The binder covers a broad surface of a bacterial thiamine-binding protein domain-containing protein, taking in several β-strands and the side of an adjoining helix. It is a 78-residue minibinder that pairs its second and third strands with strands of the target and rests its helix against the target's helix.

Target sequence: MVFEMVFPRETLRNGFGSYMKTLAPESGLELIEVSGSATVVEGEWESAMDFLRRCQEYIFDHGFGPAVTTVHIHS

Starting binder: SPFLSVEPISEGSLQFTIQNIFKSKSELERVLDEIEDTARAFFGLPPRRGRPAPKPSESGAGYIVRLPLEIRFLDALN

Predicted structure:
């Protein structure tokens, strides 16, 4: 299990957190858990894959790297 | 791919680890395509492209997944 380092600036992390909190319901996903390092969404396959893609693109577009993302997919 | 590792955890659980060190968006998009292709194969879903429209039971419509995302931002120490 890899637990992650939080960015030194809470604002940058909170901006991404706010993005995910807005995106999940707009994508038709249920937001089950949001913590400092983890977000859990549940829904249809196509919606979940689109959510993952958009989150990763947000990280790239906003220059939040370097980072490590761990993705678990449970059916 | 140097940006992606894959680990089956159990029959119904698959883990990917993404190194978010992409130099171009094309690199990221290729990794995202690889993730989806790999996950579809693992869960027995039809491939995304090059197939006729599948029956509803074969398309992933109604296939419910839980997607825990853990993102660790690597600090740039000043």

All structures and outcomes here are computed predictions, and none has been confirmed by experiment. Each candidate carries mutations in the binder and is compared with the current lead, initially the starting design.

Introduced into the current lead, Q19H+N20L+E36D+S59G produces a large predicted loss in binding. Binder Asn20, on the second strand, hydrogen-bonds to target Gln56 and Thr69. Leucine reaches target Ile59 but cannot supply those bonds, which may explain the loss. Binder positions 19 and 59 have little contact to lose, and Asp36 gains a hydrogen bond to target Trp45.

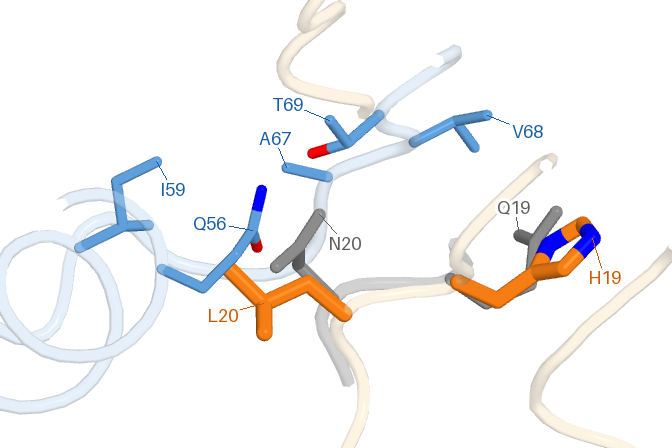
N20L and Q19H beside target Gln56, Ile59 and Thr69, with old side chains gray, new ones orange and target residues blue. The close-ups each come from a single predicted structure, whose polar contacts are dashed; the text follows the consensus of the predictions, so the two can differ.

The predicted effect of V65M+F73A is weaker binding. In the lead, these third-strand residues occupy separate hydrophobic patches, Val65 against target Trp45 and Ile73, and Phe73 against target Phe16, Phe64 and Ala67. Both positions disengage and the binder shifts, perhaps partly because alanine cannot fill the space of a ring.

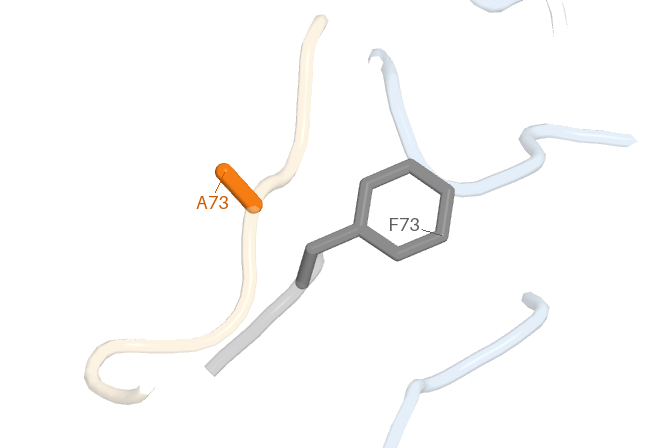
F73A, with the old binder overlaid on the new pose and no target residue near enough to draw.

Relative to the current lead, L28F+E70D+R72L+F73L is predicted to reduce binding sharply. Binder Phe28 keeps leucine's partners on the target helix, but positions 70, 72 and 73 detach as the pose changes. The loss of backbone pairing with target Thr70 and Val68 suggests that the damage lies at this end of the third strand.

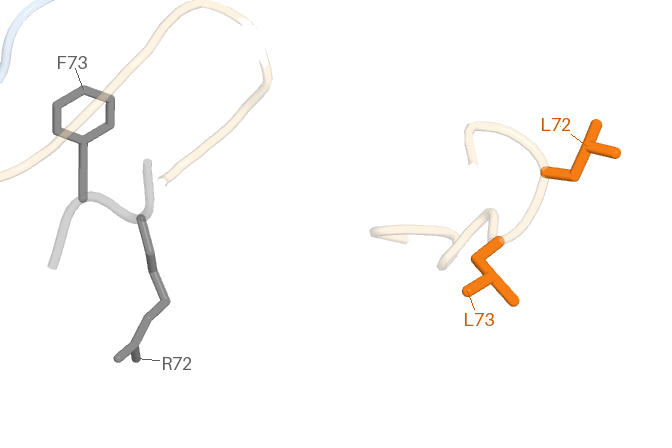
F73L and R72L, with the old binder overlaid on the new pose and no target residue within drawing range.

Predicted binding after F16M+L69M is about the same, so the lead stays. Binder Met16 preserves the contact with target Ile73, while Met69 keeps its backbone pairing and adds target Cys55 and Thr69. Both strand positions appear to accept a flexible hydrophobic substitute.

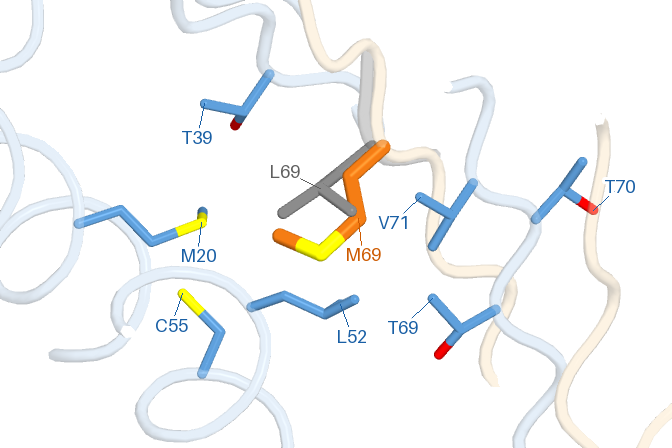
L69M among target Thr39, Cys55, Thr69 and Val71.

The Q15L+R40F+R66Q+R72H candidate is expected to engage the target less strongly than the current lead. Binder Arg40 and Arg66 give up salt bridges to target Glu46 and Glu42, respectively, and Leu15 cannot hydrogen-bond to target His72. The binder moves and positions 66 and 72 lose their backbone pairing, possibly because charge complementarity is reduced.

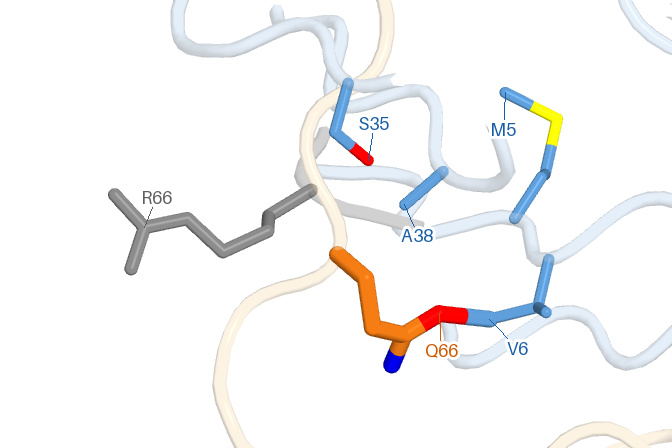
R66Q near target Met5, Val6, Ser35 and Ala38, with the old binder overlaid on the new pose.

The modelled binding of G12D+I64L parallels that of the current lead, which is retained. Binder Asp12 keeps the loop's backbone bond to target Ser75, and Leu64 still lies against target Gly43 and Glu44, though no longer Glu42. Neither exchange disturbs much.

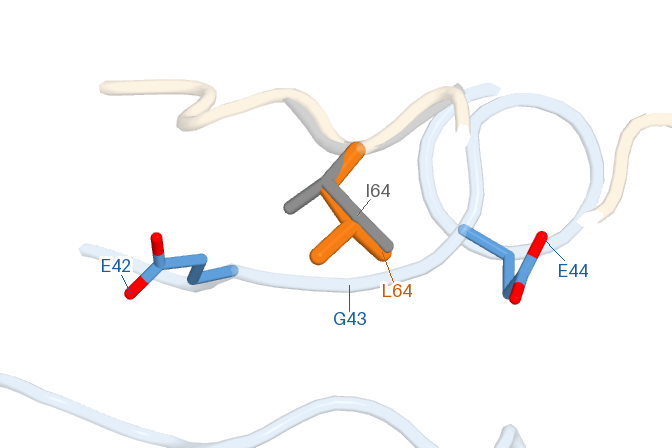
I64L beside target Glu42, Gly43 and Glu44.

Introducing F22A+L69R produces a large loss in computed binding. Binder Ala22 only grazes target Phe60, where phenylalanine made firm contact. Arg69 loses leucine's contacts with target Thr39 and Val71, and the binder is displaced. A charge is plausibly hard to accommodate at this hydrophobic site, although the missing ring may also contribute.

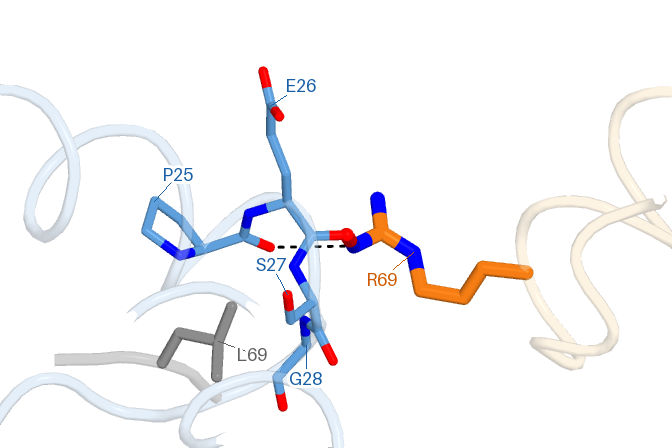
L69R near target Pro25, Glu26, Ser27 and Gly28, with the old binder overlaid on the new pose.

The expected effect of L14G+Q15R+N20D+I71T is much weaker binding. Binder positions 14 and 15 keep their contacts, but Asp20, lacking asparagine's amide donor, loses the bonds to target Gln56 and Thr69. In the altered pose, the smaller, polar Thr71 leaves target Phe16, Ile59 and Thr69. Either loss could be responsible.

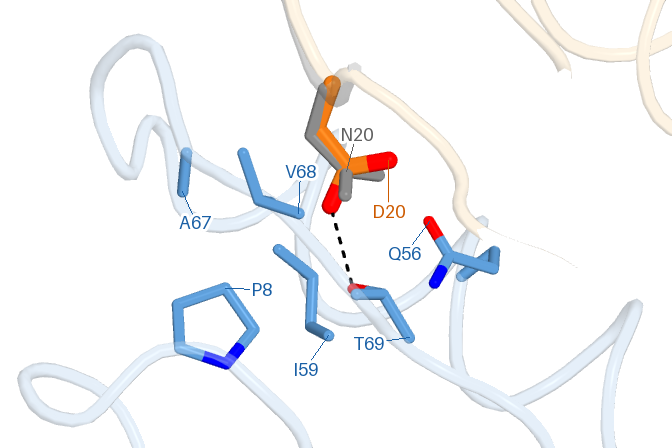
N20D with target Gln56, Ile59, Ala67 and Thr69.

Compared with the current lead, F16R+S24V+F43Y+L69Y greatly reduces predicted binding. The binder cannot be placed reliably, so no new contacts explain the result. In the lead, binder Phe16, Phe43 and Leu69 all meet hydrophobic target side chains, which may tolerate added charge or polar bulk poorly.

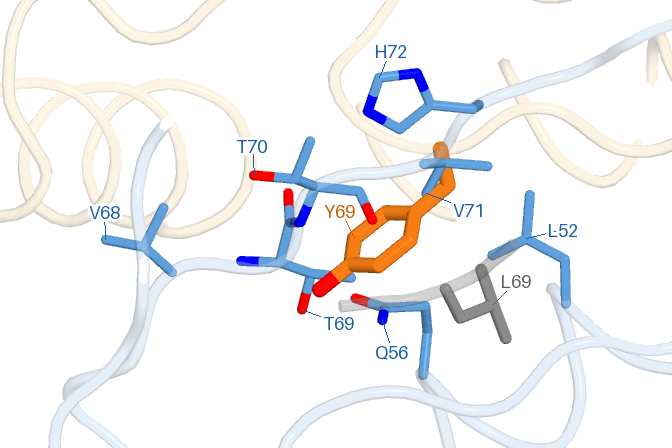
L69Y overlaid on the earlier design's pose, near target Leu52, Gln56, Thr69 and Val71.

Binding after N20L+S24I+A39F+R72M is also predicted to fall steeply, again without a dependable model of the complex. Removing the amide of binder Asn20 is one plausible cause, and crowding target Trp45 with a ring at binder position 39 is another.

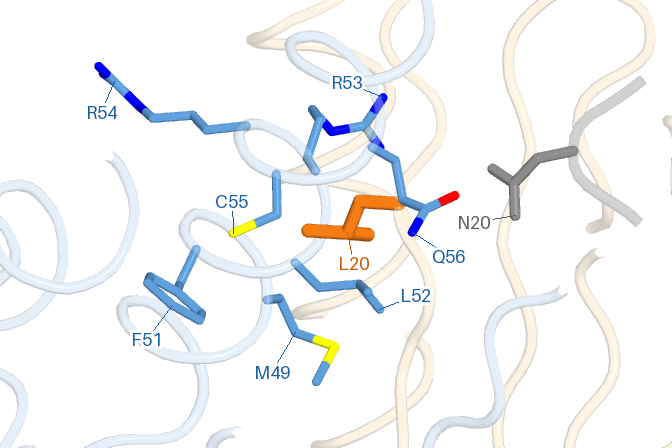
N20L overlaid on the earlier design's pose, near target Leu52, Cys55 and Gln56.

The Q15Y+I18V+S24R+L28R candidate is expected to engage the target far less strongly than the current lead. Binder Val18 keeps its backbone pairing but no longer rests against target Gln56 and Thr69. On the binder helix, Arg28 loses target Phe60, while binder Tyr15 loses the hydrogen bond to target His72. Poorer hydrophobic coverage of the target helix may account for the decline.

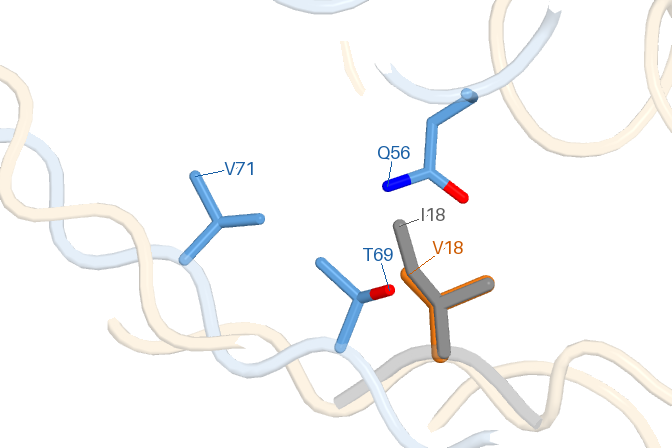
I18V beside target Gln56, Thr69 and Val71.

In predicted binding, Q15K+F16L+K25R+P68R outperforms the current lead, and all four mutations are carried forward. Binder Arg68 trades packing against target His72 and His74 for Val40, and binder Arg25 preserves the salt bridge to target Asp61. Binder Lys15 loses its hydrogen bond to target His72, and Leu16 its contact with target Ile73. Replacing proline may suit the third strand, and binder Glu36 gains a salt bridge to target Arg53, but no single mutation can be credited.

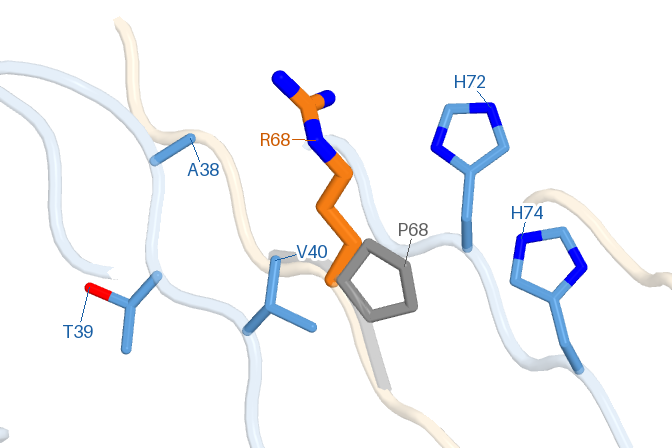
P68R with target Val40, His72 and His74.

Introduced into this new lead, L16K+L28V+Y63P+F73H produces a large predicted loss. Binder His73 leaves target Phe64 and Ala67 for Arg9 and Arg13, while binder Val28 and Pro63 lose target Glu57 and Ser75, respectively. Binder Lys16 keeps its backbone bond but brings a charge near target Val71. Together, these changes probably erode hydrophobic packing.

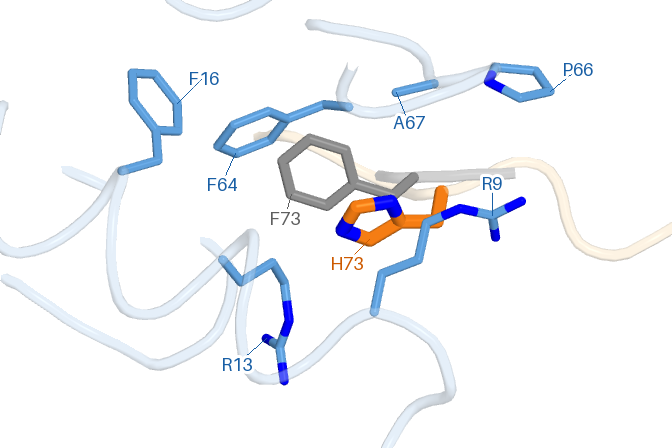
F73H among target Arg9, Arg13, Phe16, Phe64 and Ala67.

The predicted effect of L14N+L16F+R25N+V65F is much weaker binding. Binder Phe65 retains valine's partners, but Asn25 loses the salt bridge to target Asp61. The second strand also slips by two residues, so binder positions 14 and 16 pair with target Ser75 and Ile73 instead of Ile73 and Val71. This change of register may be costly.

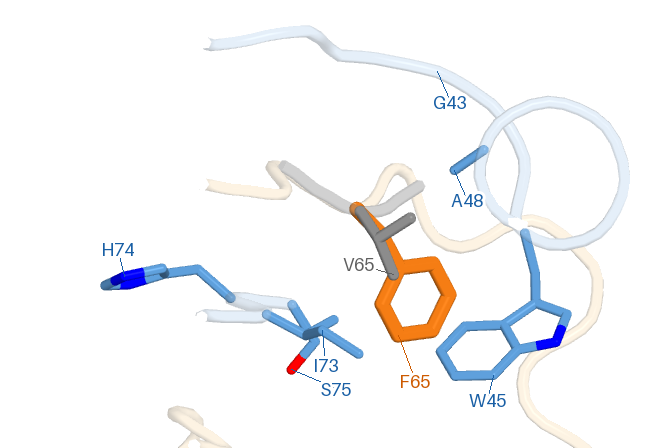
V65F beside target Gly43, Trp45, Ile73 and Ser75.

Relative to the current lead, E58D+G60D+Y63G+R68E reduces computed binding. Binder Gly63 keeps its backbone bond but has no ring to lay against target Trp45 and Ser75. Binder Glu68 keeps arginine's contacts, and neither new aspartate engages steadily. The missing tyrosine is a reasonable explanation, as is extra negative charge near an acidic part of the target.

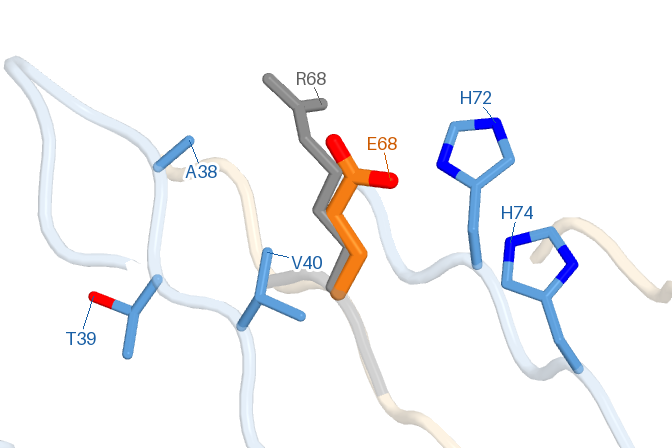
R68E with target Val40, His72 and His74.

Predicted binding after S57D+G60T is improved, and this candidate becomes the current lead. Both positions lie in a binder loop and previously made little or no contact. Asp57 now forms a hydrogen bond involving backbone with target Glu46, and Thr60 supplies a side chain against target Trp45. Binder Glu36 also bonds to that tryptophan, so enclosing it more fully may outweigh the lost salt bridge between binder Arg40 and target Glu46.

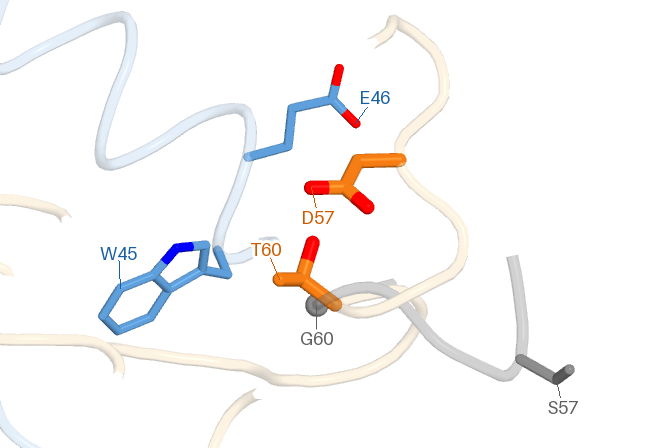
G60T and S57D beside target Trp45 and Glu46.

The L69I+R72E candidate is expected to engage the target about as strongly as the current lead and is not adopted. Binder Ile69 keeps target Phe51 and exchanges Cys55 for Val71. Binder Glu72 still pairs with target Val68 despite the charge reversal, suggesting that this position contributes mainly through its backbone.

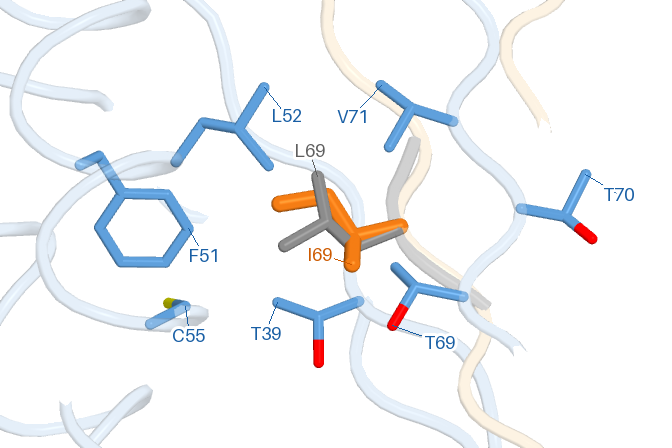
L69I among target Thr39, Phe51, Cys55 and Val71.

In modelled binding, F43Y+I71D underperforms the current lead. Binder Tyr43 gains a hydrogen bond to the backbone of target Ile73 but leaves target Trp45. Binder Asp71 loses target Phe16, Ile59 and Thr69 as the complex rearranges. Like threonine earlier, aspartate seems too polar for this site, although neither is tested alone.

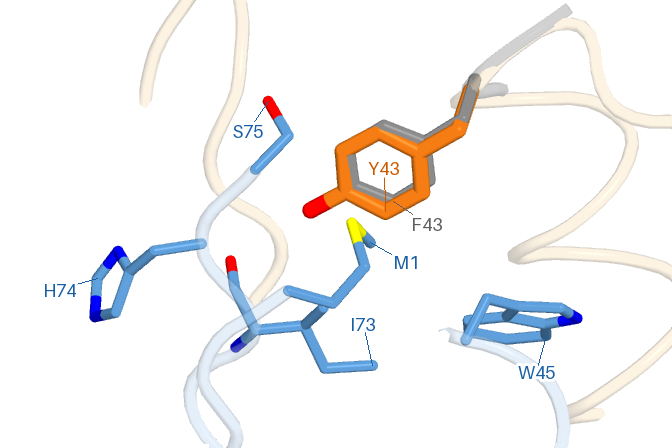
F43Y with target Met1, Trp45, Ile73 and Ser75.

The best design overall carries Q15K+F16L+K25R+S57D+G60T+P68R. Its interface is modelled with confidence, and it is predicted to bind better than the starting design.

Final binder: SPFLSVEPISEGSLKLTIQNIFKSRSELERVLDEIEDTARAFFGLPPRRGRPAPKPDESTAGYIVRLRLEIRFLDALN

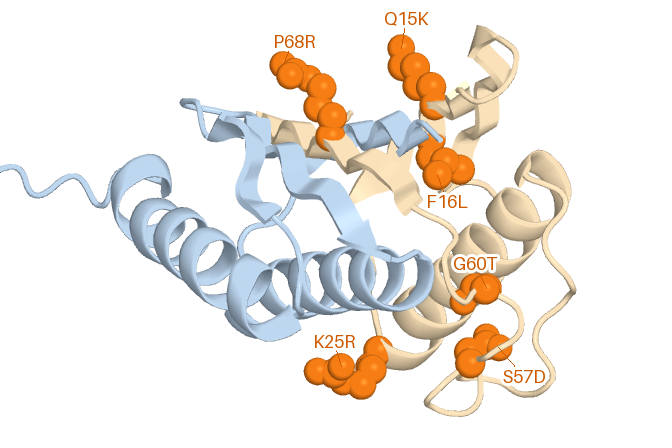
The final complex, with the target pale blue, the binder pale orange and side chains that differ from the start as orange spheres.

The predictions favor a binder that keeps both strands paired in register with the target and supports them with hydrophobic side chains. On the third strand, these are Val65, Leu67, Ile71 and Phe73, with leucine, methionine or isoleucine at position 69. On the second, they favor a nonpolar residue at 16, isoleucine at 18, and asparagine at 20 to bond with target Gln56 and Thr69. Target Trp45 is best surrounded by binder Phe43, Thr60 and Tyr63, and target Phe60 covered by binder Phe22 and Leu28, with a basic residue at binder position 25 facing target Asp61.

Binder positions 12, 64 and 72 appear more permissive. The changes to avoid are polar or charged residues at binder positions 69 and 71, replacement of Asn20 or Phe73, and trimming of the side chains that cover target Trp45 and Phe60. Because every candidate combines mutations, these preferences for individual positions remain inferences.